# Fitting a minibinder to a DUF2384 surface

The surface this binder covers is a short loop containing two prolines, the helix ends on either side of it, and a neighboring patch of tyrosine and arginine side chains. It belongs to a DUF2384 domain-containing protein from Cytophagaceae.

Target sequence: MILVCESEQAEGATVSASLPRTNPRSLLQVVSRYREILTSVTQRAAQEDAPTVASFLGLSLTNYYTKRRGELPFTYADVTRLTHRYGTEQERADLQRFFQVRDGLYSWLQNSPIPLVRFRRLLGLQHYRDFSRRGQHPDTWRLYDLEKIGQFLAQVGQV

The starting minibinder, 63 residues long: GFPVPREEYRELLRLKQRAFEARQRGDPSLAEEEAAFERRKQELFEKYGKGASEDDRQEFLAL

In silico complex, binder last:
């Protein structure tokens, strides 16, 4: 599976398998794993002095507590920093896999049989340029966006 | 949206689906199927795109 799947062969004989691949199962799996990593690294960070963690993240203490209470999301940059400091080697690798899938998603959707307008509408975006920004700036994909797309693709049978 | 008639749009999507399926199977016809899709997309863009907003034109070309 290239741009479409996770069933790639490990051997190099499958040229399409050497490229990052995105598919509905892979997308939902990396989103789920991202949430697990976030839970684990925030729990570990909470055992450390809060002003120390806030300073490490470049946050005011107030903003750090707001994020820890779930009232404001940790950004991708926050999670990367938390995972670097508090994550296991496995969690750091899994987070990089998530970013690889996120960063390849727009191109994968462009190459799918489903027109991009369906995904734009699924996400509630009125203008194409608001959707297409995710291709140039993958950090604008919200985690919720990725989940909605993965669930939609699973329902319509795209693997 | 882009002002293409419904039936011609559906025809274009069928060509896109055929190219996608050819890619999945590694068919020797892949290049021909992709070319047919791209040529038809360009034809419809030229035929109907003059009055469309730039945003709608870019979305159609990204099809």

All structures and outcomes here are computed predictions, with no binding measurements behind them.

At the start, the binder's first helix lays L13, K16, Q17 and F20 along the target stretch from Q110 to P115. Its third helix gathers D55, Q58, E59 and A62 around target Y128, and the chain ends at L63. Each design makes one or two replacements in the parent sequence, meaning the best binder so far.

## The binder's two ends

What does V4I+R10E do near the N-terminus? Predicted affinity is about the same, and the parent sequence stays. Neither position holds a steady contact with the target before or after, which may be why even a charge reversal is tolerated, although the pose shifts.

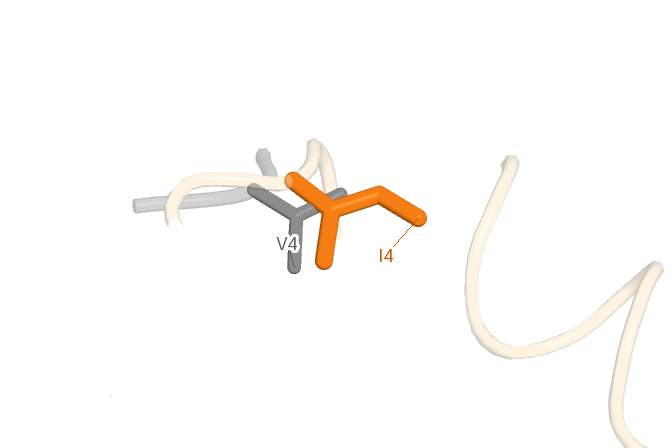
V4I, with the old side chain in gray and the new in orange; target residues, blue in other close-ups, are too distant to be drawn. In every panel, a dashed line is a polar contact in that particular model; the discussion ignores those that don't recur across predictions.

And K47R+L63N, in the second helix and at the C-terminus? Predicted affinity increases greatly, and this becomes the parent sequence. L63 rested against target P115, whereas N63 lies against target L116 and hydrogen bonds to its backbone. Binder K16 also gains contact with target N111, and the backbone of binder A62 forms a hydrogen bond to target Q110. A small amide suits exposed backbone, whose polar groups leucine's side chain cannot satisfy. Position 47 has no steady target contact in either form, so N63 is the likelier cause, but this design does not separate the two.

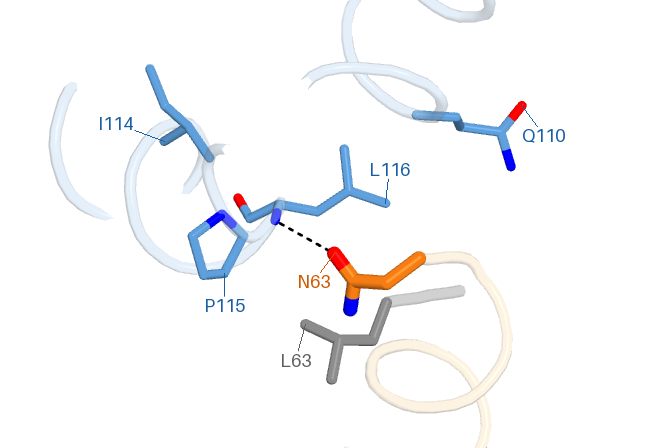
L63N beside target Q110, I114, P115 and L116.

## Both sides of the proline loop

How does K16W+E59I fare, with a replacement in each contacting helix? It is predicted to destabilize the complex severely, and no reliable binding pose emerges. In the parent sequence, K16 hydrogen bonds to the backbone of target Q110 and S112, while E59 forms a salt bridge with target R120. Trading both charged groups for hydrophobic ones plausibly removes those links, though the blame cannot be divided here.

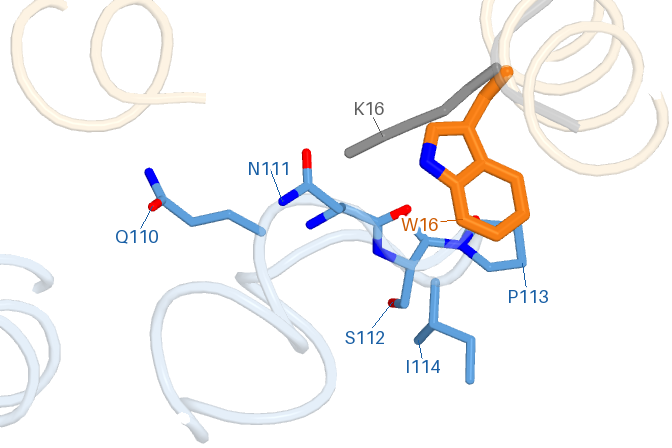
K16W laid onto the earlier design's pose, with target Q110 through I114.

What happens with F20S, in the first helix? Predicted affinity decreases. The phenyl ring covered target S112 and P113, but serine reaches only P113. The binder shifts, and its K16 loses contact with target N111. Aromatic rings fit well against proline, and serine probably offers too little surface to do the same job.

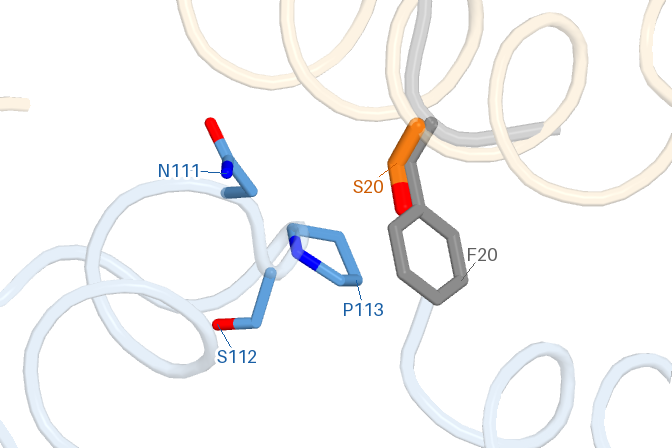
F20S near target N111, S112 and P113, with the old binder laid onto the new pose.

What about A62P, at the end of the third helix? This is expected to reduce affinity sharply. Alanine sat against target Y128 and hydrogen bonded through its backbone to target Q110, while proline only grazes target P113. In the shifted pose, binder K16 trades its hydrogen bond to target Q110 for one to N111, and binder D55 leaves target H127. New backbone hydrogen bonds between binder E59 and target L116 and V117 do not compensate. Proline's rigid ring and missing backbone NH likely distort this helix end.

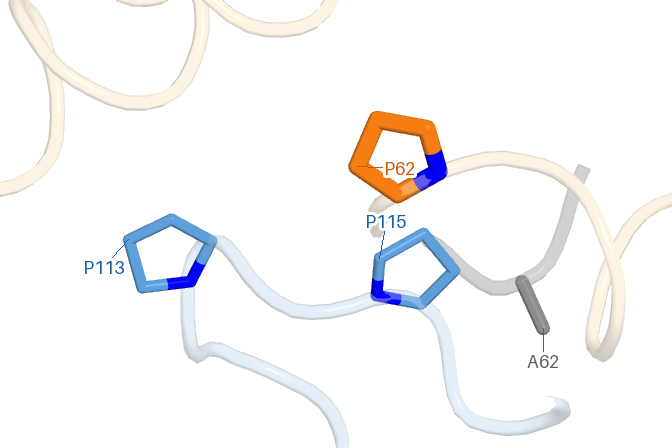
A62P with target P113 and P115, the old binder overlaid on the new pose.

How does F20Q compare with the parent sequence? Predicted affinity decreases steeply. Glutamine makes a hydrogen bond to the backbone of target N111 but gives up the ring's packing against target S112 and P113. Binder N63 also stops nestling against target L116. Together with the serine result, this suggests that position 20 needs a broad nonpolar face more than a polar group.

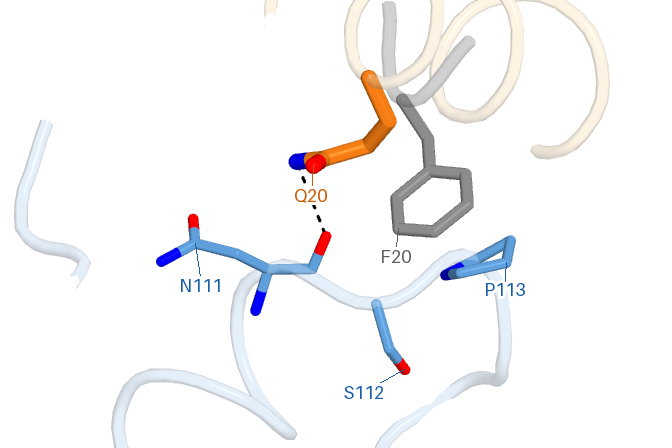
F20Q beside target N111, S112 and P113.

## The C-terminus and the patch around target R120

What is the effect of N63S, at the tip of the chain? It is expected to reduce affinity. Serine still hydrogen bonds to the backbone of target L116, but the packing against that residue is gone and the pose moves. Asparagine's advantage seems to lie in supplying both the polar link and enough bulk for a close fit.

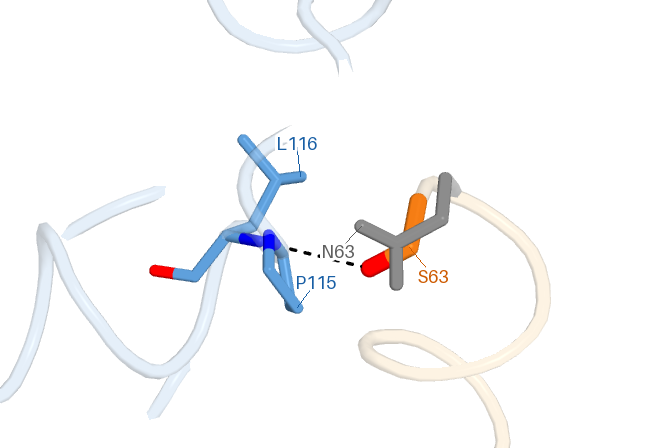
N63S with target P115 and L116, the old binder laid onto the new pose.

What does E59I do on its own? The replacement is predicted to destabilize the complex strongly. Isoleucine keeps glutamate's contacts with target V117, R120 and Y128 and adds L116, while binder F20 picks up target W108. However, the salt bridge to R120 disappears, as does the hydrogen bond from binder D55 to the backbone of target R129. Extra nonpolar contact apparently cannot pay for these polar losses. E59I could thus account for the K16W+E59I result, leaving the effect of K16W unknown.

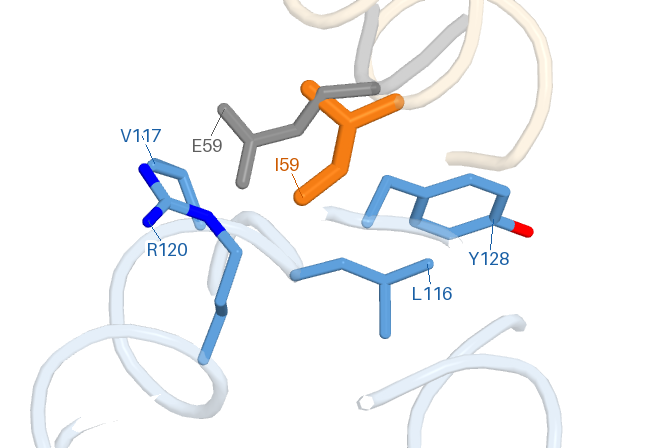
E59I among target L116, V117, R120 and Y128, with the old binder overlaid on the new pose.

How do the larger side chains of E59Y+A62M fare in the third helix? Predicted affinity decreases greatly, and the binder cannot be placed with confidence. Both original residues lay against target Y128. Tyrosine lacks the negative charge that paired with target R120, and methionine may crowd a space that fits alanine. Either or both could be responsible.

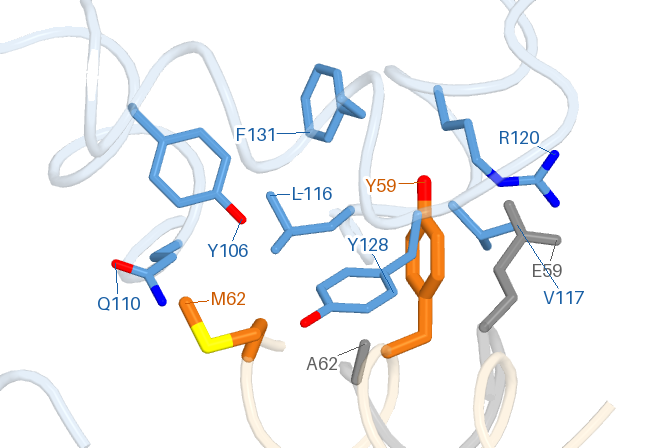
E59Y+A62M with target Y106, Q110, L116, V117, R120, Y128 and F131.

## The first helix and the C-terminal contacts

What follows from Q17R+N63I, in the first helix and at the chain's end? The pair is expected to reduce affinity by a wide margin. Arginine lies against target P113 as glutamine did, but isoleucine loses asparagine's hold on target L116 and finds no steady partner. The pose shifts, parting binder K16 from target N111 and breaking the hydrogen bond between binder A62 and target Q110. These contacts arrived with K47R+L63N, which points toward position 63 without clearing R17.

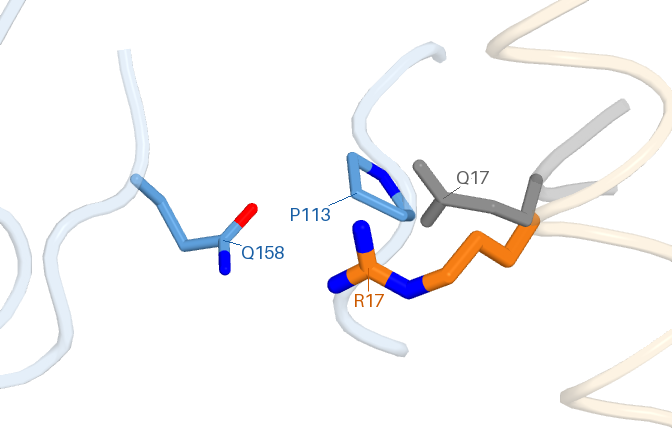
Q17R with target P113 and Q158.

Does adding negative charge to the first two helices with Q24E+A36E matter? Predicted affinity is essentially unchanged, so neither replacement is kept. Binder Q24 only brushed target R21, and E24 has no lasting contact, nor does position 36 in either form. The pose moves, but both sites seem too peripheral to count for much.

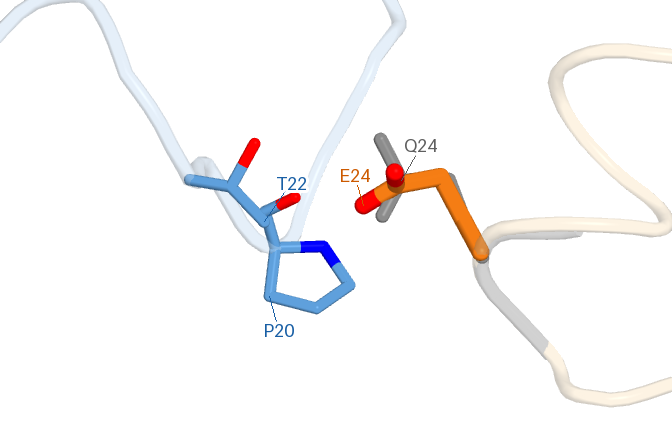
Q24E near target P20 and T22, with the old binder laid onto the new pose.

What about Q17W+N63A, which enlarges one side chain and shrinks the other? It is predicted to destabilize the complex greatly. Tryptophan keeps the contact with target P113, while alanine lets go of target L116. As the binder shifts, its K16 and A62 both lose their hydrogen bonds to target Q110, and K16 also leaves target N111. Again a nonpolar residue at 63 accompanies a wider loss of polar contacts, though tryptophan may contribute.

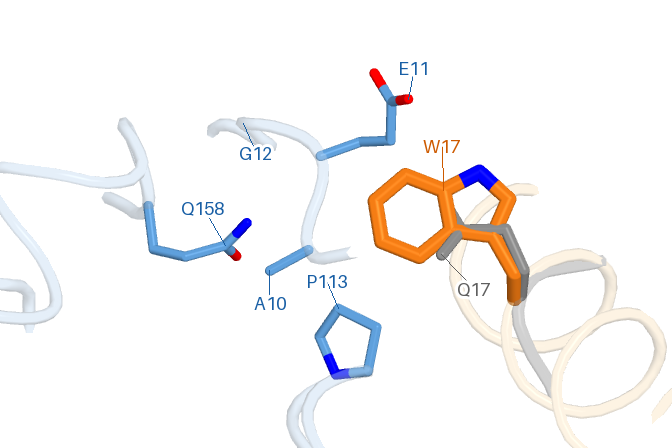
Q17W with target A10, E11, G12, P113 and Q158, the old binder overlaid on the new pose.

What if E59R reverses a charge in the third helix? Predicted affinity decreases drastically, with no dependable pose to inspect. The likely reason is that a positive side chain now faces target R120, turning attraction into repulsion. Every replacement tried at 59 removes the negative charge, and every design carrying one fares far worse.

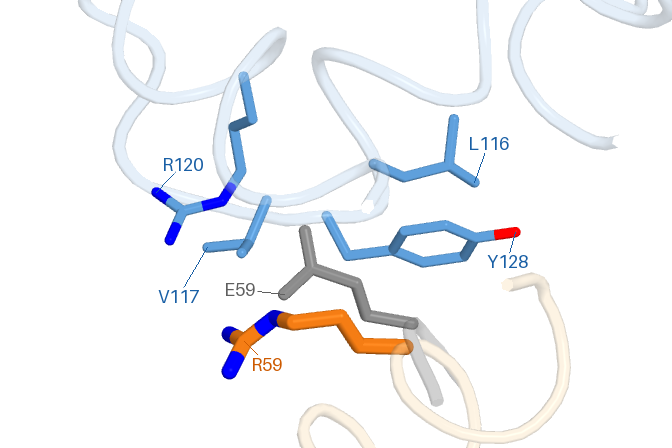
E59R beside target L116, V117, R120 and Y128.

## Along the first helix

How does R23K, which keeps its charge, affect the complex? Predicted stability stays about level, and the parent sequence is retained. Arginine had no steady target contact, and lysine merely skims target N111 in a shifted pose, probably too lightly to matter.

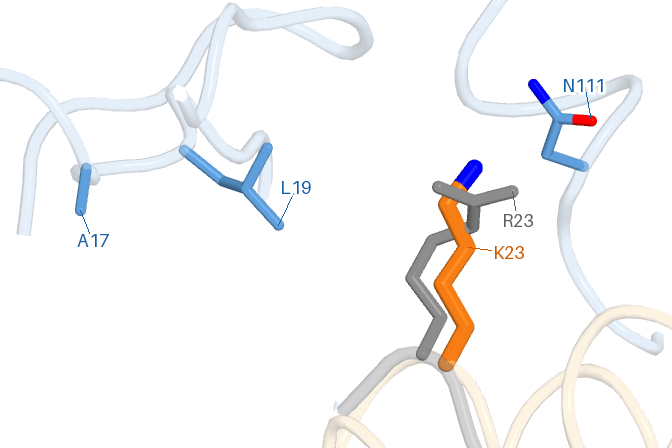
R23K with target A17, L19 and N111.

And L13F, nearer the start of the same helix? It is expected to enhance affinity, and this design becomes the parent sequence. Both side chains sit against target P115, so although the pose shifts, no new partner at this position explains the gain. A reasonable inference is that the flat aromatic ring covers the proline better than branched leucine does.

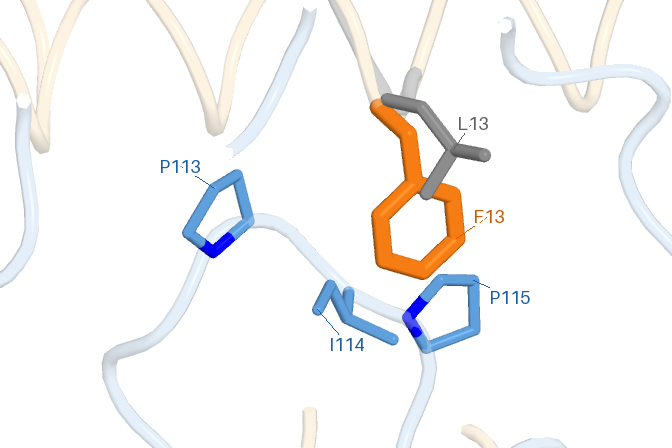
L13F beside target P113, I114 and P115, with the old binder laid onto the new pose.

What does F13L+G49A do, restoring leucine while changing a binder loop? Predicted affinity decreases, so the parent sequence stands. The pose shifts, with position 13 still on target P115 and position 49 lacking steady contact either way. This agrees with a preference for phenylalanine at 13, although losing a flexible loop glycine could also play a part.

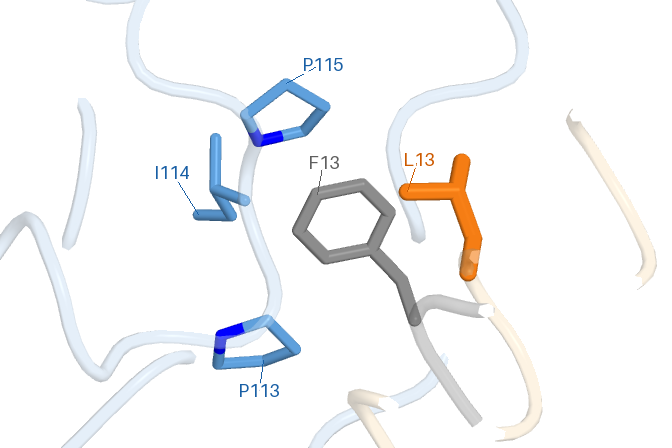
F13L with target P113, I114 and P115.

## The whole interface

The best design carries L13F+K47R+L63N. Its predicted affinity is far higher than that of the starting binder, and its interface is modelled with confidence.

Its sequence: GFPVPREEYRELFRLKQRAFEARQRGDPSLAEEEAAFERRKQELFERYGKGASEDDRQEFLAN

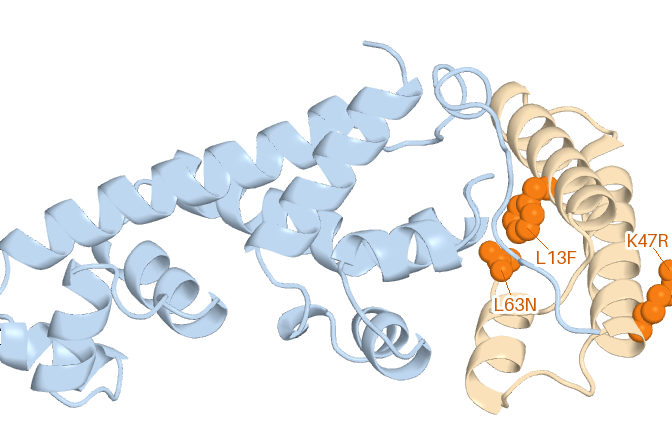
The final complex, with the target in pale blue, the binder in pale orange and the side chains that differ from the start as orange spheres.

Along the target's proline loop, the predictions favor aromatic binder residues: F13 on target P115, which binder Y9 also touches, and F20 on target S112 and P113. Between them, binder K16 hydrogen bonds to the target backbone and binder Q17 meets P113, though neither is varied alone.

At the binder's other end, they favor a negative charge at 59 to pair with target R120, alanine at 62, and asparagine at 63 to both hydrogen bond and pack with target L116. Binder D55 and Q58, never replaced, complete the contacts around target Y128. The replacements tried at binder positions 4, 10, 23, 24 and 36 make little difference.

The predictions argue against serine or glutamine at 20, a neutral or positive side chain at 59, proline at 62, and serine or, probably, a nonpolar residue at 63. The binder they favor meets this target's prolines with aromatic rings, its exposed backbone with polar groups, and its R120 with an opposite charge.